# Designing a minibinder against glutathione S-transferase T3-like

The target was glutathione S-transferase T3-like from Rutidosis leptorrhynchoides, possibly a single domain of the protein.

Target sequence: MQETQTDIEEVEETQETAASKKGKRAKVMWSDEESRILAECWMRATLNPNIGNSQTHSSFWGTVRQDYNSKVREQRRMDQISGKWTKMAKDIKLFVALYEKLVKHWPSGANDNDIMMSVKKAFREQQKKAFAYEDARRVVRDCPQFQV

Starting binder: QSPEEILFDLLFGYPGNLARKLLKEVIETIKQFQAENKWPNIGEKALKKLEEIKENVDKLTDKELIAKIARVIMEAIEEEDQ

Predicted structure:
């Protein structure tokens, strides 16, 4: 049984040296829903004009973390938040770049499904993994960090 | 901590209305990479592109500026991967 909220987090971190080979992936895995929520929280933070010019890099990620942790059960540390988003964002940028290349040269008459299937295939060939962040991509697709 | 990780952390760690602050931080960071001999050729090319963006910054919206910065960073990372 979960003894306390801190016990769950401490047990996972304490086991990290002994179980980092296996159990770490199972407990660190992010669901599709969690990834989408993280993207939404990141986007809100980038659009928030109340963060003044003196905003530090760590205060930005603190804002994202607070928003995220208010919407999910499994609480995450700030380094988990920023690390996960950085990895997601890299994949999304690579996916968008492939999409733009294919759309630019796509034959007339192709539908969106055909283009998307080709992009997913190209991503898998290039990155050696399936693209995992379609919902997050839709959330952030109009953000300037992700424009070509 | 690799140059890629540092630059992505910067790119995604600022709100959109701080685009000029982001530009300054990316330029300073790449200059530091050059001083540490981490990206001598790629960093010089990226810095040239960023200085050109800086010279035209008054003609750009925040969204346009961020998009241009992101493109320079992505191009530099892709060149490093070869």

All structures and outcomes here came from computational predictions, not from measurements.

## Trial 1: L11F

The L11F variant was expected to bind more weakly than the parent, the best design so far and at this point the starting binder. Both leucine and phenylalanine at this helix 1 position rested against target Q145, but binder A70 lost its contact with that same glutamine. The larger ring may have disturbed how helices 1 and 4 met around it.

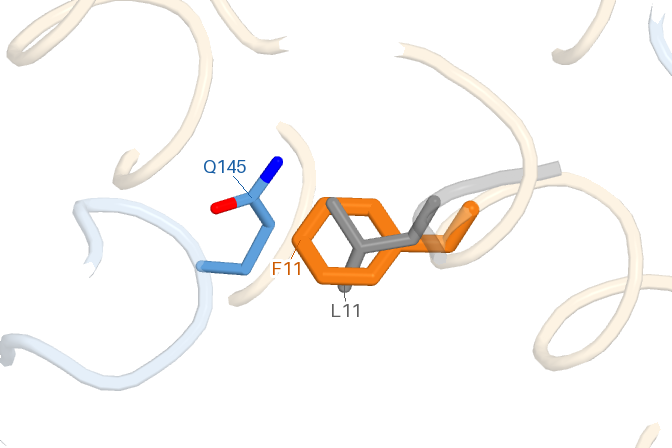
L11F beside target Q145, with the old side chain in gray, the new one in orange and target residues in blue. The close-ups each come from a single predicted structure, whose polar contacts are dashed; a bond that most other predictions lack is treated as absent in the text.

## Trial 2: I66A

Introducing I66A greatly loosened the parent's predicted grip on the target. The isoleucine, in helix 4, had lain against target P144 and Q145, and with alanine the complex could not be modelled reliably. A lone methyl group probably left too little nonpolar surface to cover this patch or to support the binder's own fold.

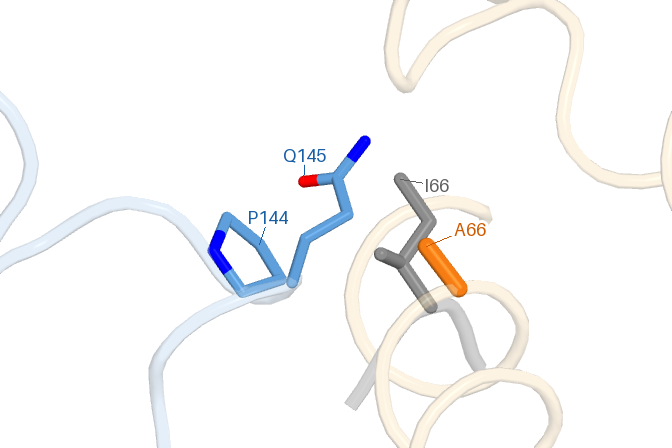
I66A with target P144 and Q145.

## Trial 3: L10W

The replacement L10W impaired predicted binding. Leucine in helix 1 had only grazed target H57. Tryptophan made fuller contact with the histidine, but binder Y14 lost its own, so the indole appeared to trade one interaction for another.

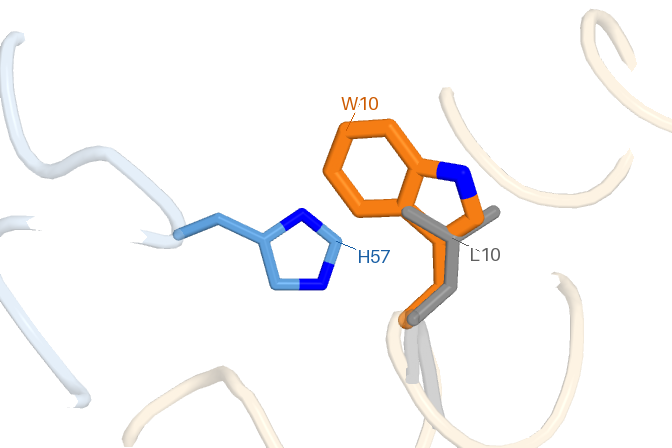
L10W next to target H57.

## Trial 4: E4F

With E4F, binding was expected to be weaker than the parent's. The glutamate in helix 1 had lain alongside target K90 and formed a salt bridge with it. Phenylalanine still touched the lysine but could not pair with its charge, although that loss was not necessarily the cause of the decline.

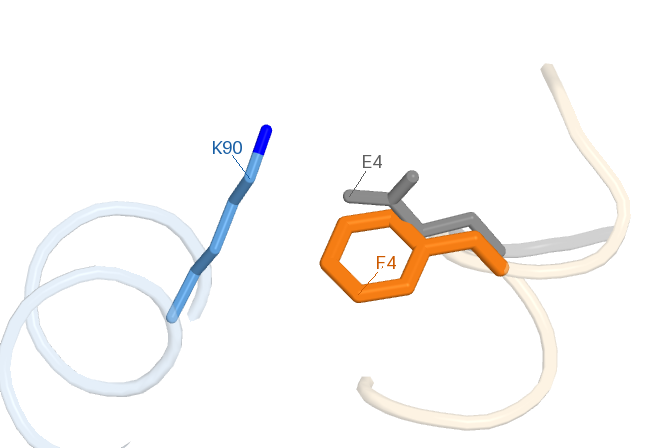
E4F and target K90.

## Trial 5: E4Q

Putting E4Q into the parent loosened its modelled hold. Glutamine has nearly the shape of glutamate but no charge, and it kept neither the salt bridge nor any persistent contact with target K90. Similar shape alone did not preserve the interaction.

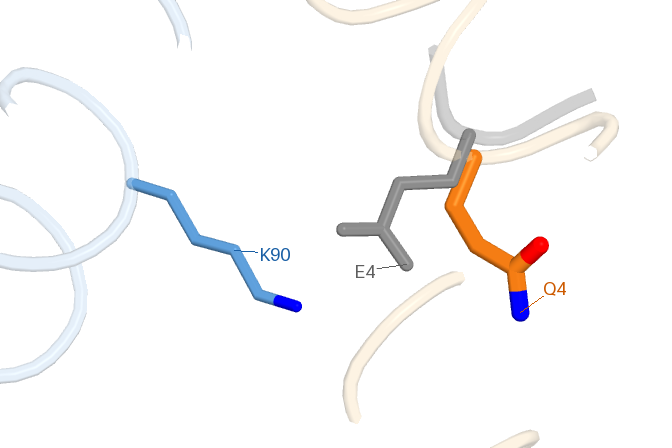
E4Q shown with target K90.

## Trial 6: G13H

The binder was changed by G13H, and predicted binding was severely impaired. The glycine, in the loop after helix 1, had sat just within reach of target H57, F60 and W61. The histidine variant gave no dependable model of the complex, which suggested that an imidazole ring was too bulky for the space beside these aromatic residues.

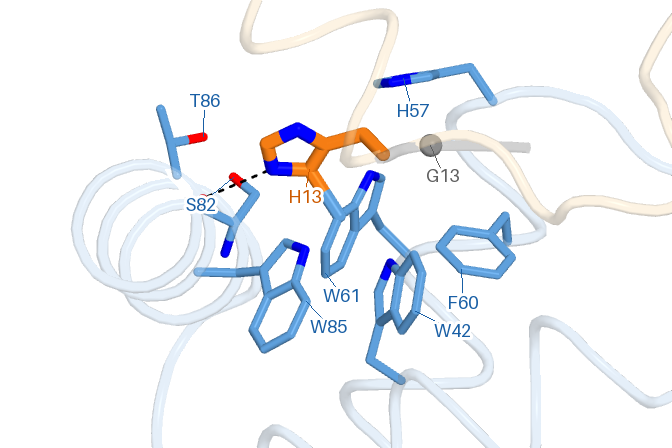
G13H amid target W42, H57, F60, W61 and W85.

## Trial 7: N17Y

The N17Y variant was expected to bind far more weakly than the parent. The loop asparagine had only brushed target P49 and I51, whereas tyrosine lay against target N48, P49 and N50 and hydrogen-bonded to the N48 backbone. The contacts did not explain the drop, since the variant made more of them here and still fared badly.

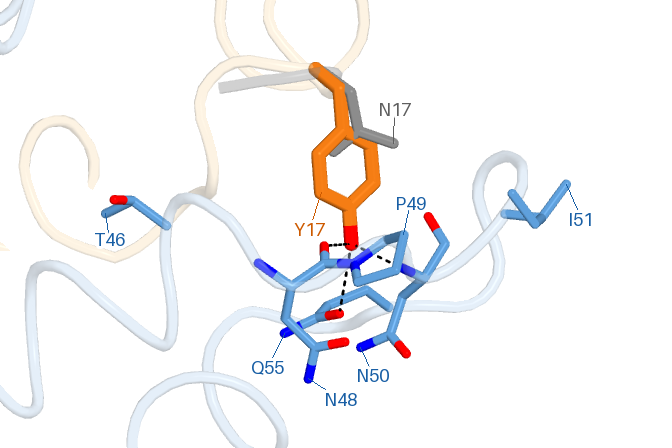
N17Y near target N48, P49, N50 and I51.

## Trial 8: G16V

Adding G16V improved the predicted grip, and this variant became the parent. Valine kept the glycine's backbone-to-backbone hydrogen bond with target T46 and added a side-chain contact with target P144. Nearby in the binder loop, the Y14 backbone gained a hydrogen bond to target T46, and N17 gained one to the backbone of target P49. The branched, nonpolar side chain suited the proline ring and may also have steadied the loop.

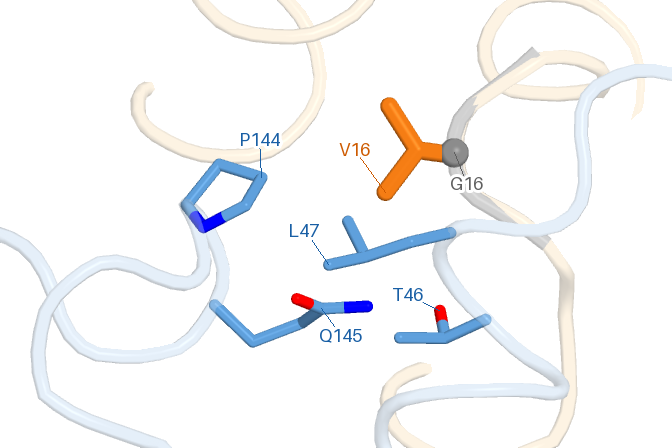
G16V with target T46, L47, P144 and Q145.

## Trial 9: E4L

The replacement E4L had no net effect on predicted binding, and the parent was kept. Leucine gave up the salt bridge with target K90 and made no lasting target contact, while binder F8 gained a contact with target A89. The salt bridge therefore seemed dispensable in this parent, and its loss was at best a partial explanation for E4F and E4Q.

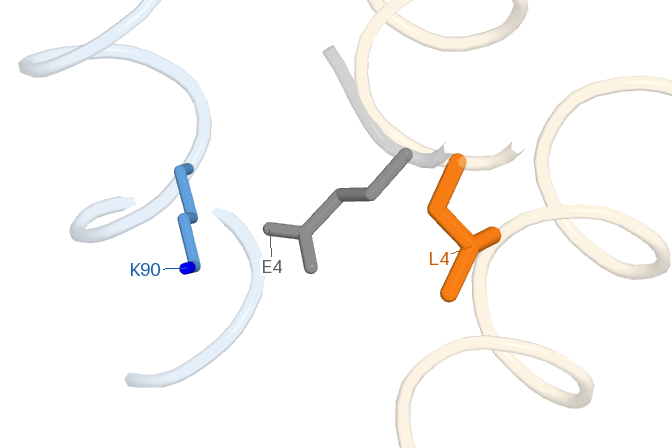
E4L beside target K90.

## Trial 10: G13S

The G13S variant was expected to bind more strongly than the parent, and it took over that role, carrying V16 with it. Where glycine had scarcely reached the target, serine fitted against target H57 and W61 and hydrogen-bonded to both. Its small hydroxyl-bearing side chain apparently reached their ring nitrogens without the crowding inferred for histidine.

Elsewhere, binder F8 gained contact with target A89, and binder L18 with target Q55. The improvement came despite losing the salt bridge from binder E4 to target K90 and the hydrogen bond from the binder's D9 backbone to target H57.

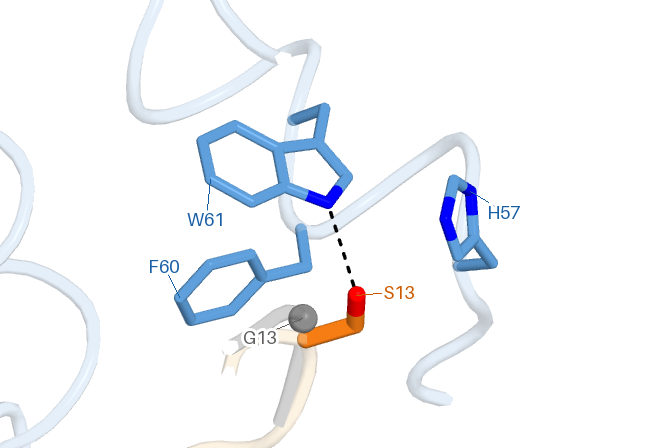
G13S with target H57, F60 and W61.

## Trial 11: E4S

Introducing E4S sharply loosened the parent's predicted grip. Neither glutamate nor serine made a sustained target contact in this background, so the contacts offered no explanation. One possibility was an effect on helix 1 itself, since serine favors helices less than glutamate or the tolerated leucine.

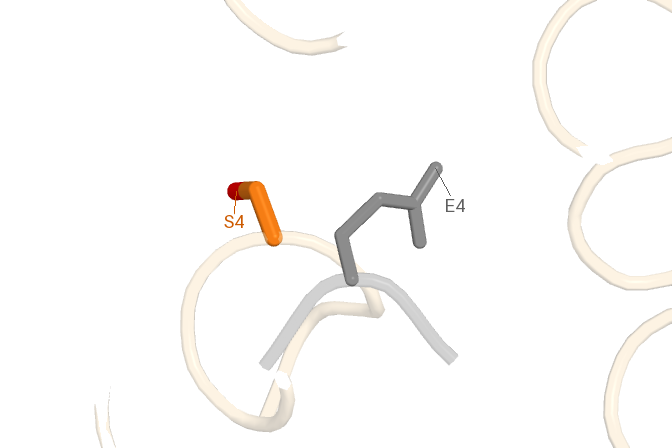
E4S, with no target residue close enough to be drawn.

## Trial 12: K21Q

The binder was changed by K21Q, which impaired modelled binding. The helix 2 lysine had hydrogen-bonded to the backbone of target N53 and Q55, while glutamine only skimmed target H57. The shorter, neutral side chain probably could not replace an amino group reaching to backbone carbonyls.

The rest of the interface also shifted. The binder backbone gained hydrogen bonds from F12 to target W85 and from S13 to target H57 and W61. However, binder F8 lost target T86 and A89, and binder D9 lost its hydrogen bond to target H57.

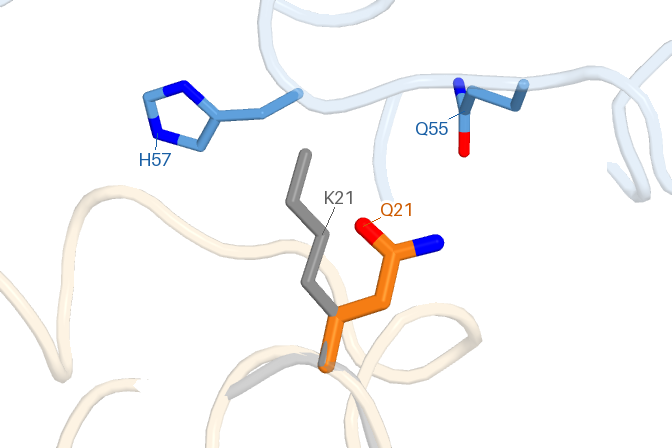
K21Q with target Q55 and H57, the old binder overlaid on the new pose.

## Trial 13: F8Y

For F8Y, the expected binding was much weaker than the parent's. The helix 1 phenylalanine had nestled against target T86, A89 and K90, but tyrosine made only glancing contact with target K90, K93 and L94. Its added hydroxyl probably fitted poorly against the largely nonpolar surface that had held the ring.

Binder F12 also lost contact with target W42, and the hydrogen bonds from binder D9 to target H57 and binder S13 to target W61 disappeared. Binder Y14 gained contact with target H57, and the binder backbone gained hydrogen bonds at F12 and Y14, to target W85 and Q145 respectively, but these evidently did not compensate.

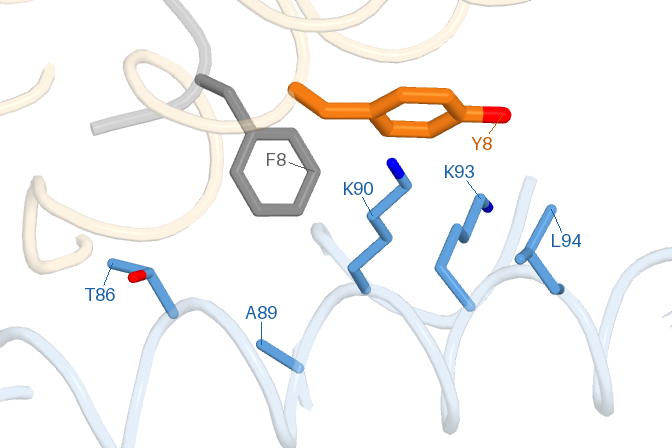
F8Y among target T86, A89, K90, K93 and L94.

## Trial 14: K63S

Putting K63S into the parent left its predicted grip essentially unchanged, and the replacement was not adopted. Both lysine and serine at this helix 4 position touched target P144, suggesting that the contact needed neither a long side chain nor a positive charge.

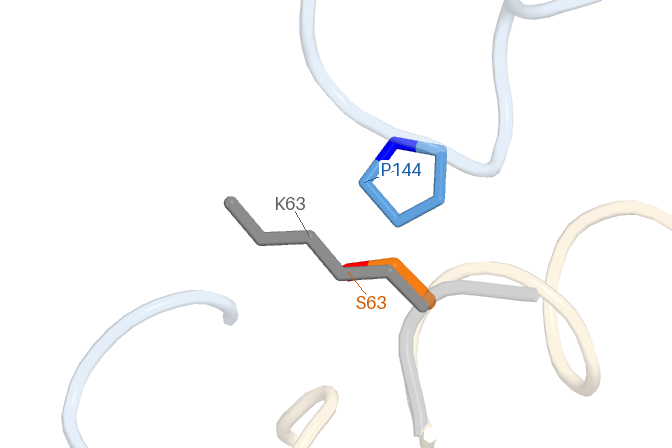
K63S next to target P144.

## Trial 15: V16G

The reversion V16G impaired predicted binding. Glycine retained the backbone hydrogen bond with target T46, but the contact with target P144 vanished, as did the hydrogen bond from the binder's Y14 backbone to T46. This mirrored trial 8 and indicated that valine still contributed with S13 present.

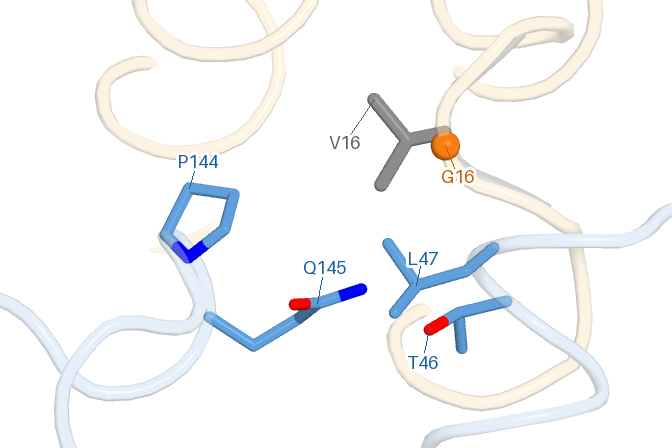
V16G with target T46, L47, P144 and Q145.

## Trial 16: P15H

The P15H variant was expected to bind less well than the parent. The loop proline had sat against target T46, I51, Q55 and F60. Histidine instead lay against target T46, L47 and N48, hydrogen-bonding to the N48 backbone and, through its own backbone, to target Q55. Binder E4 regained its salt bridge with target K90, while binder F8 lost target A89. The new polar interactions apparently did not make up for proline's rigidity and its nonpolar fit against target I51 and F60.

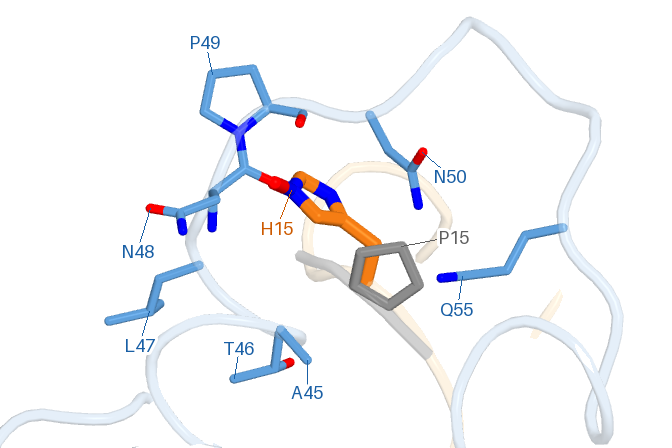
P15H near target T46, L47, N48 and Q55.

## Trial 17: Y14W

Introducing Y14W greatly loosened the modelled grip. The backbone hydrogen bond from this loop position to target T46 survived, but binder P15 lost contact with target F60, and binder K21 lost its hydrogen bond to the backbone of target Q55. The larger ring may have acted indirectly by displacing its neighbors.

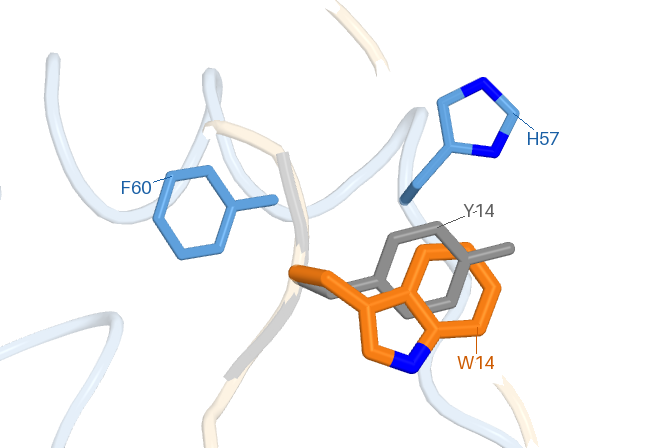
Y14W with target H57 and F60.

## The final design

The best design came from trial 10 and combined G16V with G13S. Its interface was modelled with confidence, and it was predicted to bind far better than the starting binder.

Final binder: QSPEEILFDLLFSYPVNLARKLLKEVIETIKQFQAENKWPNIGEKALKKLEEIKENVDKLTDKELIAKIARVIMEAIEEEDQ

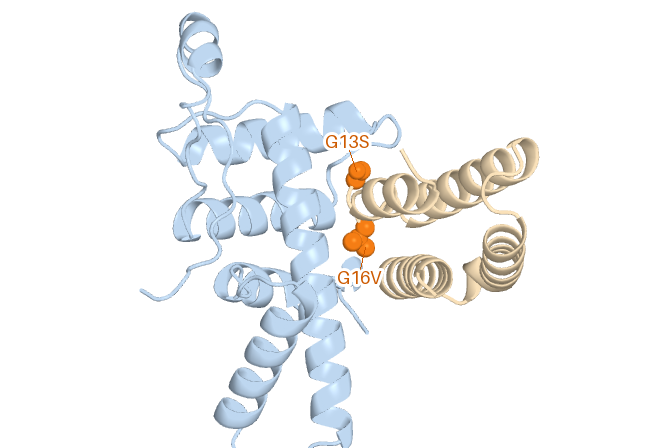
The whole final complex, with the target in pale blue, the binder in pale orange and the side chains that differ from the start as orange spheres.

## What the predictions favored

The predictions favored a binder with nonpolar anchors in its helices and a closely fitted loop. In helix 1, position 8 called for phenylalanine against target T86, A89 and K90, and position 11 for leucine against target Q145. Binder F12 was never varied, but it touched target W42, W85, A89, K93, Q145 and F146. In helix 4, isoleucine at position 66 covered target P144 and Q145, while position 63 tolerated serine.

Both predicted gains came from giving a loop glycine a modest side chain: serine at position 13 to hydrogen-bond with target H57 and W61, and valine at position 16 to meet target P144. Around them, the models favored keeping binder Y14, P15 and N17, along with K21 to reach the target backbone at N53 and Q55. Position 4 did not appear to need a salt bridge, though only leucine matched glutamate there.

The replacements to avoid were bulkier aromatic rings at binder positions 10, 11, 13, 14, 15 and 17, a hydroxyl on the ring at position 8, and trimming position 66 to alanine. Phenylalanine, glutamine and serine at position 4 and glutamine at position 21 were also disfavored. New contacts tended to help predicted binding when they came from small side chains that left the surrounding loop seated on the target.